# An antibody Fv against the basic helical face of SdhE

A tryptophan, set among arginines, a lysine and a histidine, marked the binding site on FAD assembly factor SdhE from Hyphomicrobiales. All structures and outcomes here reflect a computational model's view of the interface, not laboratory measurements.

Target sequence: MDMESDAHTVRLRRLKFRAWHRGIREMDLIFGRFADARLAELDEADLAAFEVLLDEQDKDVFSWYCGEVPLPPEHDTPFFAKLRAFPVHQM

Starting Fv: VH: EVQLVQSGAEVKKPGSSVKVSCKASGYNGIIPILHWVRQAPGQSLEWIGYIDFTLGLSDYNQKFKNRATLTVDNPTNTAYMELSSLRSEDTAFYYCVNFGYFSDYWGQGTLVTVSS VL: DIQLTQSPSTLSASVGDRVTITCRASESISDDGNNYLTWFQQKPGKAPKLLMYATDNLASGVPSRFSGSGSGTEFTLTISSLQPDDFATYYCQQDLDWITSFGQGTKVEVK

A model of the two together, with the target as the first chain:
Amino acid sequence: MDMESDAHTVRLRRLKFRAWHRGIREMDLIFGRFADARLAELDEADLAAFEVLLDEQDKDVFSWYCGEVPLPPEHDTPFFAKLRAFPVHQM
Amino acid sequence: EVQLVQSGAEVKKPGSSVKVSCKASGYNGIIPILHWVRQAPGQSLEWIGYIDFTLGLSDYNQKFKNRATLTVDNPTNTAYMELSSLRSEDTAFYYCVNFGYFSDYWGQGTLVTVSS
Amino acid sequence: DIQLTQSPSTLSASVGDRVTITCRASESISDDGNNYLTWFQQKPGKAPKLLMYATDNLASGVPSRFSGSGSGTEFTLTISSLQPDDFATYYCQQDLDWITSFGQGTKVEVK
């Protein structure tokens, strides 16, 4: 089976690549370390939420993550709660 | 900090196989994405493939697809690259490498010599 | 697979020269406005060393005489004033969704 013939495989490969290629070190760690540890466990709702969040600008995501700016309703999801709870700097 | 430590040099006969190991240290239970790259003496860098331990994903340069196999042993945080049907042109330094966005971690390299 | 072609293959230069190396991709490597084109420097007997990432960003500890530019299929590495430490072989590399390739290299040697 070719790696590129499975749409789910392509999606996960793409998602982990995007998580590690933010361009801001702290965001790479937040998204990338979470993806390394949890991506295989995420259900469809969580995967979709992750993809939508990855489309946002890092400045905005970081301000929501830190609690400096209220989380927008479209990102107030179980996924975001998992992301915030993940121990990025204890790895 | 990540360190990638590879197995020692190998001397092989044509037609045989070689299996190079790469042990990651400094990780706290998460095995990174690892690439394998080789370089024959005086030649260019050549990508062999990558493996993602947590997703069970791998892919190969078409040139090596039928001869190379990338595997992992999760309990030991060790990756393996096996190359079969060896020929003299497979003589090269073989590297495991983690290509980070801001920094790379390269293994020390493993010289594989294929001679009759 | 994306092919990367560097030019020239070999370049003879003197200390103080401006050096330009070109890397051309067989298809666009732009990804959502980003170009994940990396440059490595390699000296004999050593593993490659990261020089630049994402086309135009200097890796840590790399002197400002190195610069990069390009997008899509055409990329350049420039050394504004060549120093003795810069005689080496330079490789471009692309990585898109973990599928990667290298250029054939450009050897910069003493004139």

Binder residues are marked HC (heavy chain) or LC (light chain), and unmarked residues belong to SdhE. Numbering is sequential along each chain rather than by an antibody scheme. A script made each variant from the best design so far, called the reference.

## The heavy-chain loops

Variant 1 combined HC Leu57→Ile in CDR-H2 with HC Phe102→Trp in CDR-H3. The leucine had rested against Thr9 and Arg13, and the phenylalanine against Gly23, Ile24, Arg25 and Asp28. Once these edits were introduced, the predicted interaction strengthened, and the variant became the reference. HC Ile57 kept Thr9, while HC Trp102 lay against Arg25 and Asp28. The broader indole ring may have covered that patch better, but neither edit was tested alone.

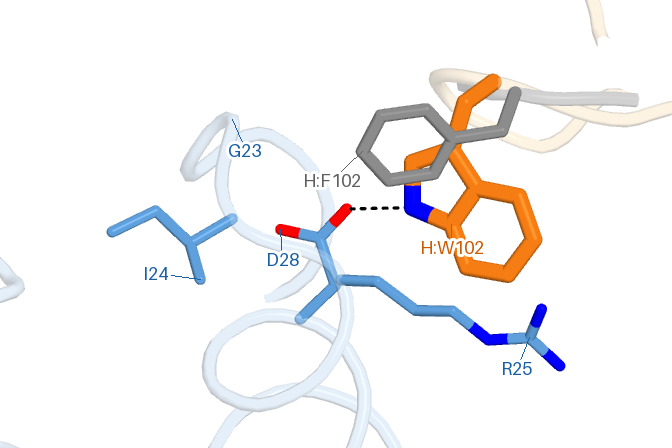
HC Phe102→Trp beside Gly23, Ile24, Arg25 and Asp28, with the old side chain gray, the new one orange and target residues blue. Only one of the repeated predictions is pictured each time, with dashes for its possible hydrogen bonds; the text counts only contacts that most of the models share.

Variant 2 carried HC Pro32→Met, HC Leu55→Pro, HC Ile57→Asn and LC Asp95→Ala. HC Leu55 had nestled among Leu12, Lys16, Leu39 and Ala40, and HC Ile57 against Thr9. LC Asp95 had grazed Phe17, and HC Pro32 had lacked a lasting partner. With these edits, the binder was expected to bind far less avidly. The model could not place it reliably. Losing the aliphatic side chains of CDR-H2 from a largely hydrophobic patch was one plausible cause.

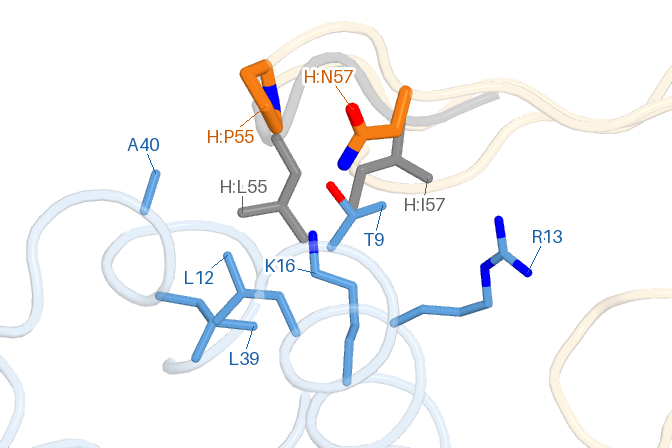
HC Leu55→Pro and HC Ile57→Asn, overlaid on the reference pose near Thr9, Leu12, Leu39 and Ala40.

Variant 3 made one edit, HC Ile31→Ser, at a CDR-H1 residue with no consistent target contact. Judged against the reference, it conferred greatly diminished predicted binding. No dependable pose emerged, and the contacts did not explain the loss.

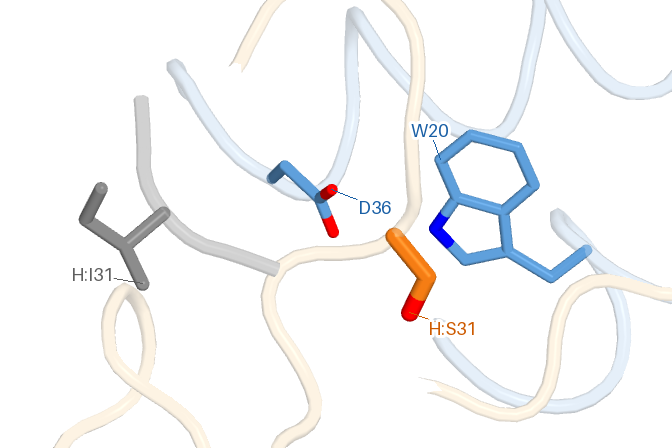
HC Ile31→Ser, overlaid on the reference pose near Trp20 and Asp36.

Variant 4 changed the equally unengaged neighbor, HC Pro32→Ser. When the binder carried this edit, its computed affinity rose, giving a new reference. HC Ser32 hydrogen-bonded to Lys16 and Asp36 and sat against the latter. HC Tyr27 gained a hydrogen bond to the Met91 backbone, while HC Thr54 lost one to the Asp36 backbone and HC Tyr101 left Gly23. A small hydroxyl that both donates and accepts hydrogen bonds probably suited the charged pair in this setting.

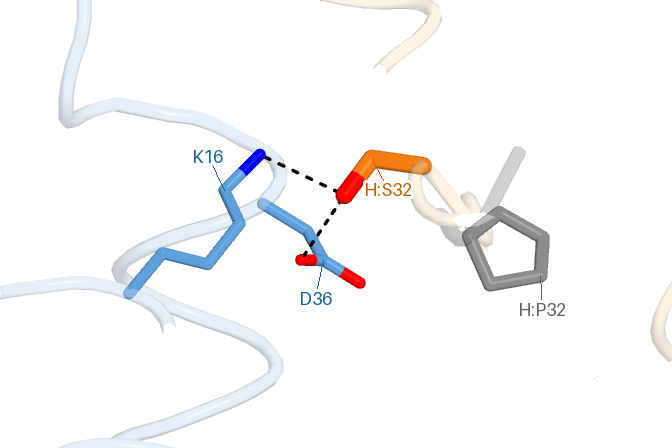
HC Pro32→Ser with Lys16 and Asp36.

Variant 5 introduced HC Ser58→Gln at a CDR-H2 position that had not engaged the target. For predicted binding, the edit was essentially inconsequential, and it was not kept. The glutamine only brushed Arg13, and the HC Tyr27 bond to Met91 disappeared. This position seemed to contribute little.

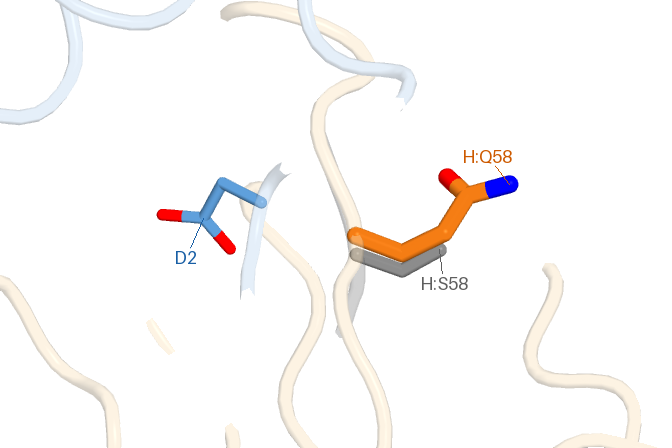
HC Ser58→Gln with Asp2 of the target.

## Around Trp20, His21 and the neighboring helix

Variant 6 combined HC Tyr27→Met, HC Ile31→Val, HC Tyr50→Ile and HC Tyr101→Glu. In that order, the old residues had leaned on and hydrogen-bonded to Met91, grazed Asp36, grazed Arg13 and rested on His21. Once the edits were in, the modelled interaction weakened sharply. The binder's placement became uncertain. Stripping out several aromatic rings may have cost too much surface, though no single edit could be blamed.

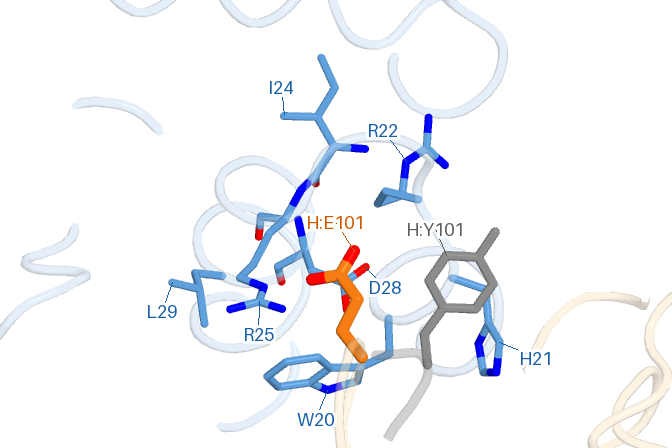
HC Tyr101→Glu, overlaid on the reference pose near Trp20, His21, Arg22 and Asp28.

Variant 7 carried HC Ser32→Pro, HC Thr54→Asn, HC Ser58→Gly and LC Tyr36→Leu. HC Ser32 had bonded to Lys16 and Asp36, and HC Thr54 to Lys16. HC Ser58 had been free, while LC Tyr36 had covered Phe17 and His21. With these edits, the binder was expected to bind much as before, so the reference stayed. Those hydrogen bonds vanished, as did the Met91 contacts, and LC Leu36 reached only Phe17. A new salt bridge from LC Asp32 to Arg18 and contact between LC Leu96 and Phe17 may have compensated.

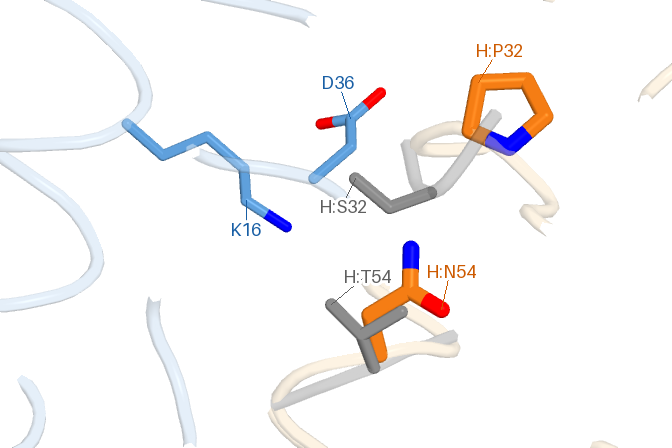
HC Thr54→Asn and HC Ser32→Pro with Lys16 and Asp36.

Variant 8 paired HC Tyr101→Glu with LC Tyr36→Asn. Both tyrosines had touched His21, and the LC one also Phe17. Judged against the reference, the pair conferred diminished binding in the model. HC Glu101 lay against Trp20 and Asp28, and LC Asn36 kept only His21. LC Asp32 reached Arg18 and LC Asn34 bonded to the His21 backbone, but HC Trp102 lost its hydrogen bond to Asp28 and HC Tyr27 left Met91. Placing a carboxylate beside Asp28 was a likely cost.

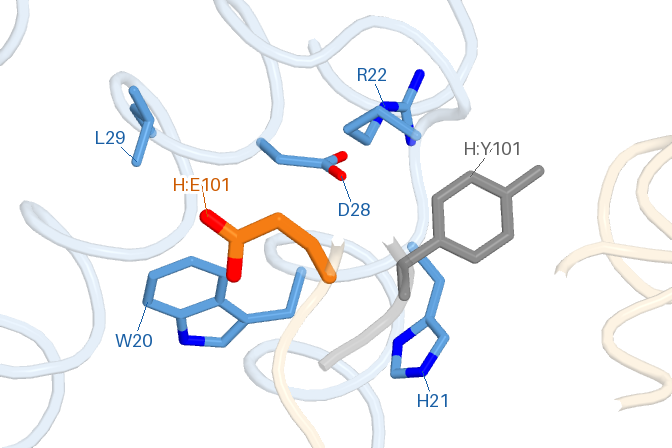
HC Tyr101→Glu with Trp20, His21, Arg22, Asp28 and Leu29.

Variant 9 introduced HC Leu55→Tyr and HC Trp102→Met. The leucine had contacted Leu12, Leu39 and Ala40, and the tryptophan had spanned Ile24, Arg25 and Asp28, hydrogen-bonding to the last. When the binder carried both edits, its predicted affinity fell steeply. HC Tyr55 kept the leucine's partners and added a bond to the Ala40 backbone, whereas HC Met102 held only Arg25. Elsewhere, Met91 was released and contacts formed with Gly23 and Phe17. The missing indole looked the likelier cause.

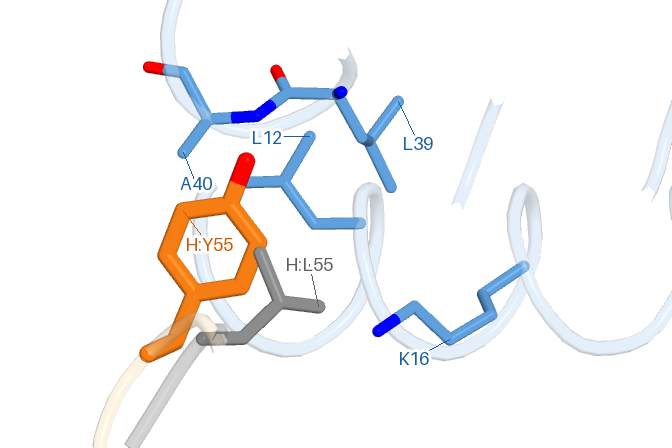
HC Leu55→Tyr with Leu12, Lys16, Leu39 and Ala40.

Variant 10 combined HC Ile31→Ser, HC Tyr101→Asn, LC Asp32→Tyr and LC Leu96→Glu. HC Ile31 had skimmed Asp36, HC Tyr101 had rested on His21, LC Asp32 had lacked a stable partner and LC Leu96 had skimmed Phe17. For predicted binding, the set was beneficial, and it became the reference.

HC Ser31 now met Trp20, and HC Asn101 kept His21 while hydrogen-bonding to the Arg22 backbone. LC Tyr32 lay against Arg18, a common pairing of ring and arginine, and LC Glu96 found no partner. HC Ser32 and HC Thr54 added bonds to Asp36 and HC Tyr50 settled on Arg13, although the Met91 contacts and the salt bridge from LC Asp31 to Arg14 were lost. HC Ile31→Ser had fared badly alone, so its effect apparently depended on the surrounding sequence, perhaps on the serine that had since replaced the adjacent proline.

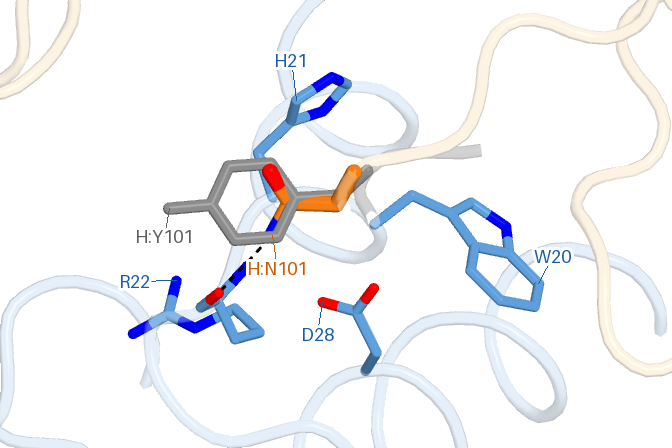
HC Tyr101→Asn with Trp20, His21, Arg22 and Asp28.

## Along the helix from Arg13 to Trp20

Variant 11 paired HC Ile57→Tyr with LC Trp98→Glu. The isoleucine had touched Thr9. The CDR-L3 tryptophan had lain among Arg13, Lys16, Phe17, Trp20 and His21, with a hydrogen bond to the Arg13 backbone. Once both edits were introduced, the computed interaction weakened drastically. No trustworthy pose remained. Even with basic residues nearby, glutamate probably could not replace a broad aromatic surface, though the HC edit may also have contributed.

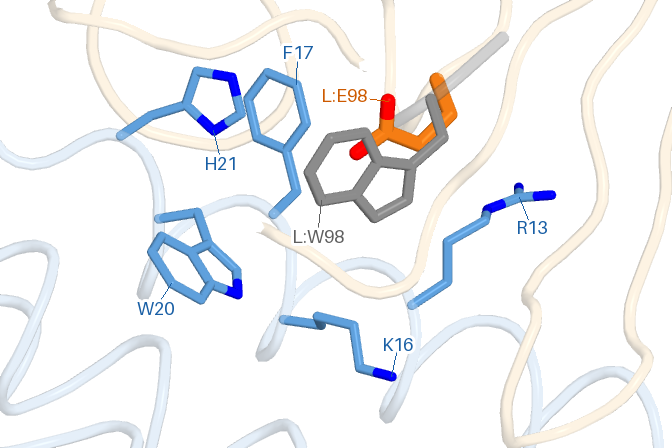
LC Trp98→Glu with Arg13, Lys16, Phe17, Trp20 and His21.

Variant 12 reversed a charge with LC Asp97→Lys. The aspartate had lain against Arg13 and Arg14, bonding to the first through its own backbone and forming a salt bridge with the second. With this edit, the binder was predicted to bind much less avidly. The lysine still touched both arginines but brought positive charge close to Arg14. Repulsion in place of attraction most likely outweighed gains elsewhere, including a hydrogen bond from HC Tyr50 to Arg13.

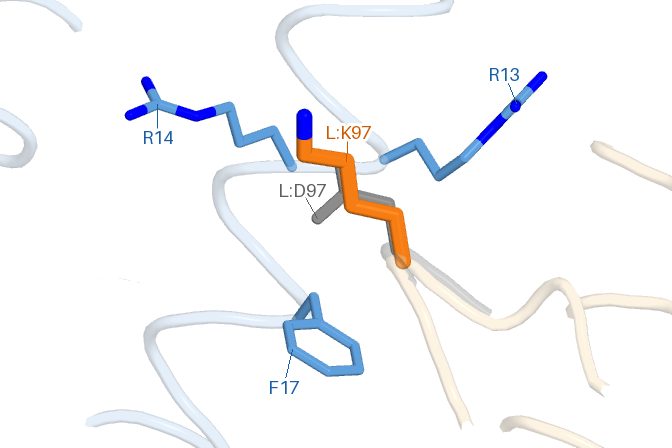
LC Asp97→Lys with Arg13, Arg14 and Phe17.

Variant 13 carried HC Asn28→Gly, HC Ser32→Gly, HC Asp52→Asn and LC Tyr32→Arg. The old residues had, respectively, brushed Arg33, bonded to Lys16 and Asp36, formed a salt bridge with Lys16 and covered Arg18. Judged against the reference, the edits conferred severely diminished modelled binding. The complex could not be predicted with confidence. Removing partners of Lys16 and pointing an arginine toward Arg18 were both plausible causes.

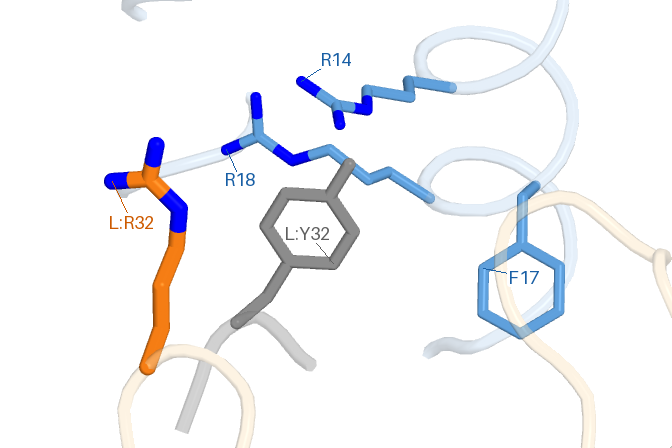
LC Tyr32→Arg, overlaid on the reference pose near Arg14, Phe17 and Arg18.

Variant 14 made the single edit LC Trp98→Met, replacing the ring that had reached from Arg13 to His21. When the binder carried it, the expected affinity fell. Methionine retained Arg13, Lys16 and Phe17 but lost Trp20, His21 and the backbone hydrogen bond, while HC Ile33 gained contact with Lys16. A flexible hydrophobic chain apparently filled only part of the indole's space.

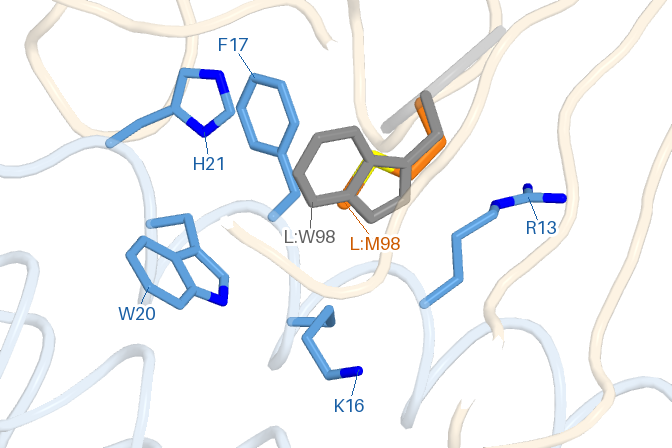
LC Trp98→Met with Arg13, Lys16, Phe17, Trp20 and His21.

Variant 15 combined LC Asp95→Ser, where the aspartate had rested on Phe17, with LC Trp98→Leu at that same wide contact. For computed binding, the pair was very harmful. Leucine reached only Arg13 and Phe17, and serine scarcely met Phe17. HC Ile33 replaced HC Leu55 against Lys16, and LC Tyr32 left Arg18. The shorter, branched leucine probably filled the site less well than methionine, although the serine's share was unknown.

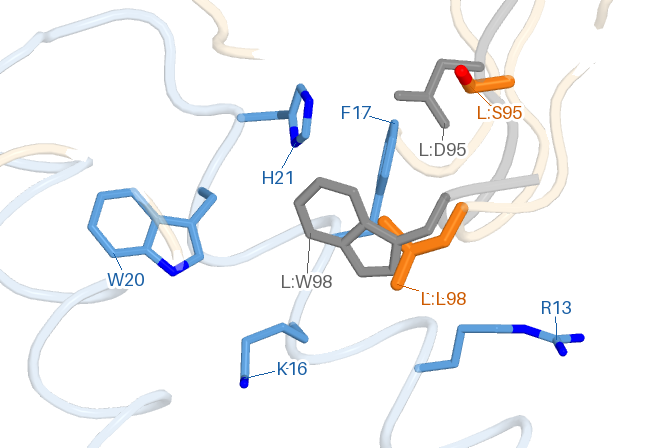
LC Trp98→Leu and LC Asp95→Ser with Arg13, Lys16, Phe17, Trp20 and His21.

Variant 16 carried HC Ile30→Tyr, HC Ser31→Ala, HC Ile33→Phe and LC Ile99→Leu. HC Ile30 had grazed Trp20 and Asp36, and HC Ile33 had grazed Lys16. HC Ser31 had sat against Trp20, and LC Ile99 against Arg13. Once these edits were introduced, the predicted interaction weakened greatly. HC Tyr30 met Trp20 and bonded to Arg25, and the HC Asn28 backbone bonded to Arg33. However, HC Ala31 lost Trp20, and HC Phe33 and LC Leu99 made only glancing contact. HC Thr54 and the HC Ser32 backbone let go of Asp36, suggesting that the bulkier rings had displaced the loops.

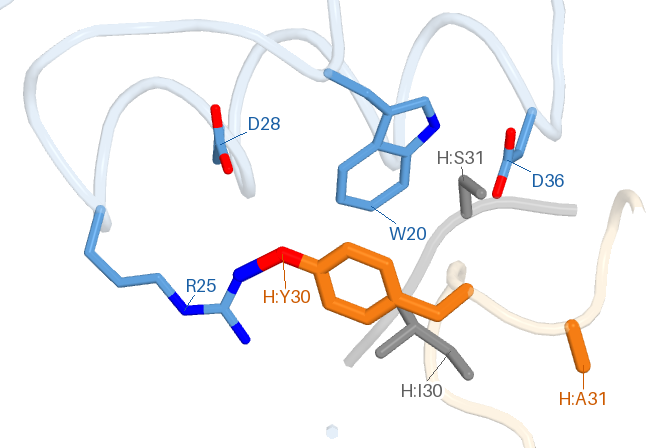
HC Ile30→Tyr and HC Ser31→Ala with Trp20, Arg25, Asp28 and Asp36.

## The whole interface

Variant 10 was the best design overall, with predicted binding far better than at the start. It carried HC Ile31→Ser, HC Pro32→Ser, HC Leu57→Ile, HC Tyr101→Asn, HC Phe102→Trp, LC Asp32→Tyr and LC Leu96→Glu, and its interface was modelled with confidence.

Final Fv: VH: EVQLVQSGAEVKKPGSSVKVSCKASGYNGISSILHWVRQAPGQSLEWIGYIDFTLGISDYNQKFKNRATLTVDNPTNTAYMELSSLRSEDTAFYYCVNFGNWSDYWGQGTLVTVSS VL: DIQLTQSPSTLSASVGDRVTITCRASESISDYGNNYLTWFQQKPGKAPKLLMYATDNLASGVPSRFSGSGSGTEFTLTISSLQPDDFATYYCQQDEDWITSFGQGTKVEVK

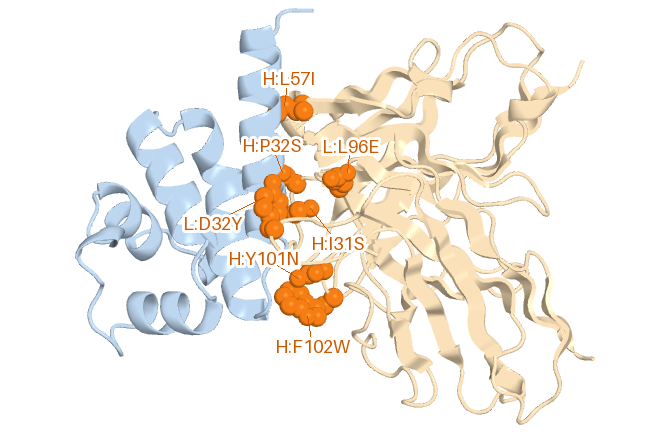
The final complex, with SdhE pale blue, the binder pale orange and side chains that differ from the start as orange spheres.

The predictions favored large aromatic rings surrounded by acidic and small polar side chains. Single edits supported tryptophan at LC 98 against Phe17, Trp20 and His21, aspartate at LC 97 facing Arg14, and serine at HC 32 between Lys16 and Asp36. Combined edits and contacts pointed less directly to tryptophan at HC 102 over Arg25 and Asp28, leucine at HC 55 on the Leu12 and Leu39 patch, tyrosine at LC 32 against Arg18, and aspartates at HC 52 and HC 59 for Lys16 and Arg13.

The predictions disfavored positive charge opposite the target's arginines and smaller replacements for LC Trp98. More tentatively, they argued against methionine at HC 102, glutamate at HC 101 beside Asp28, and added bulk at HC 30 and HC 33.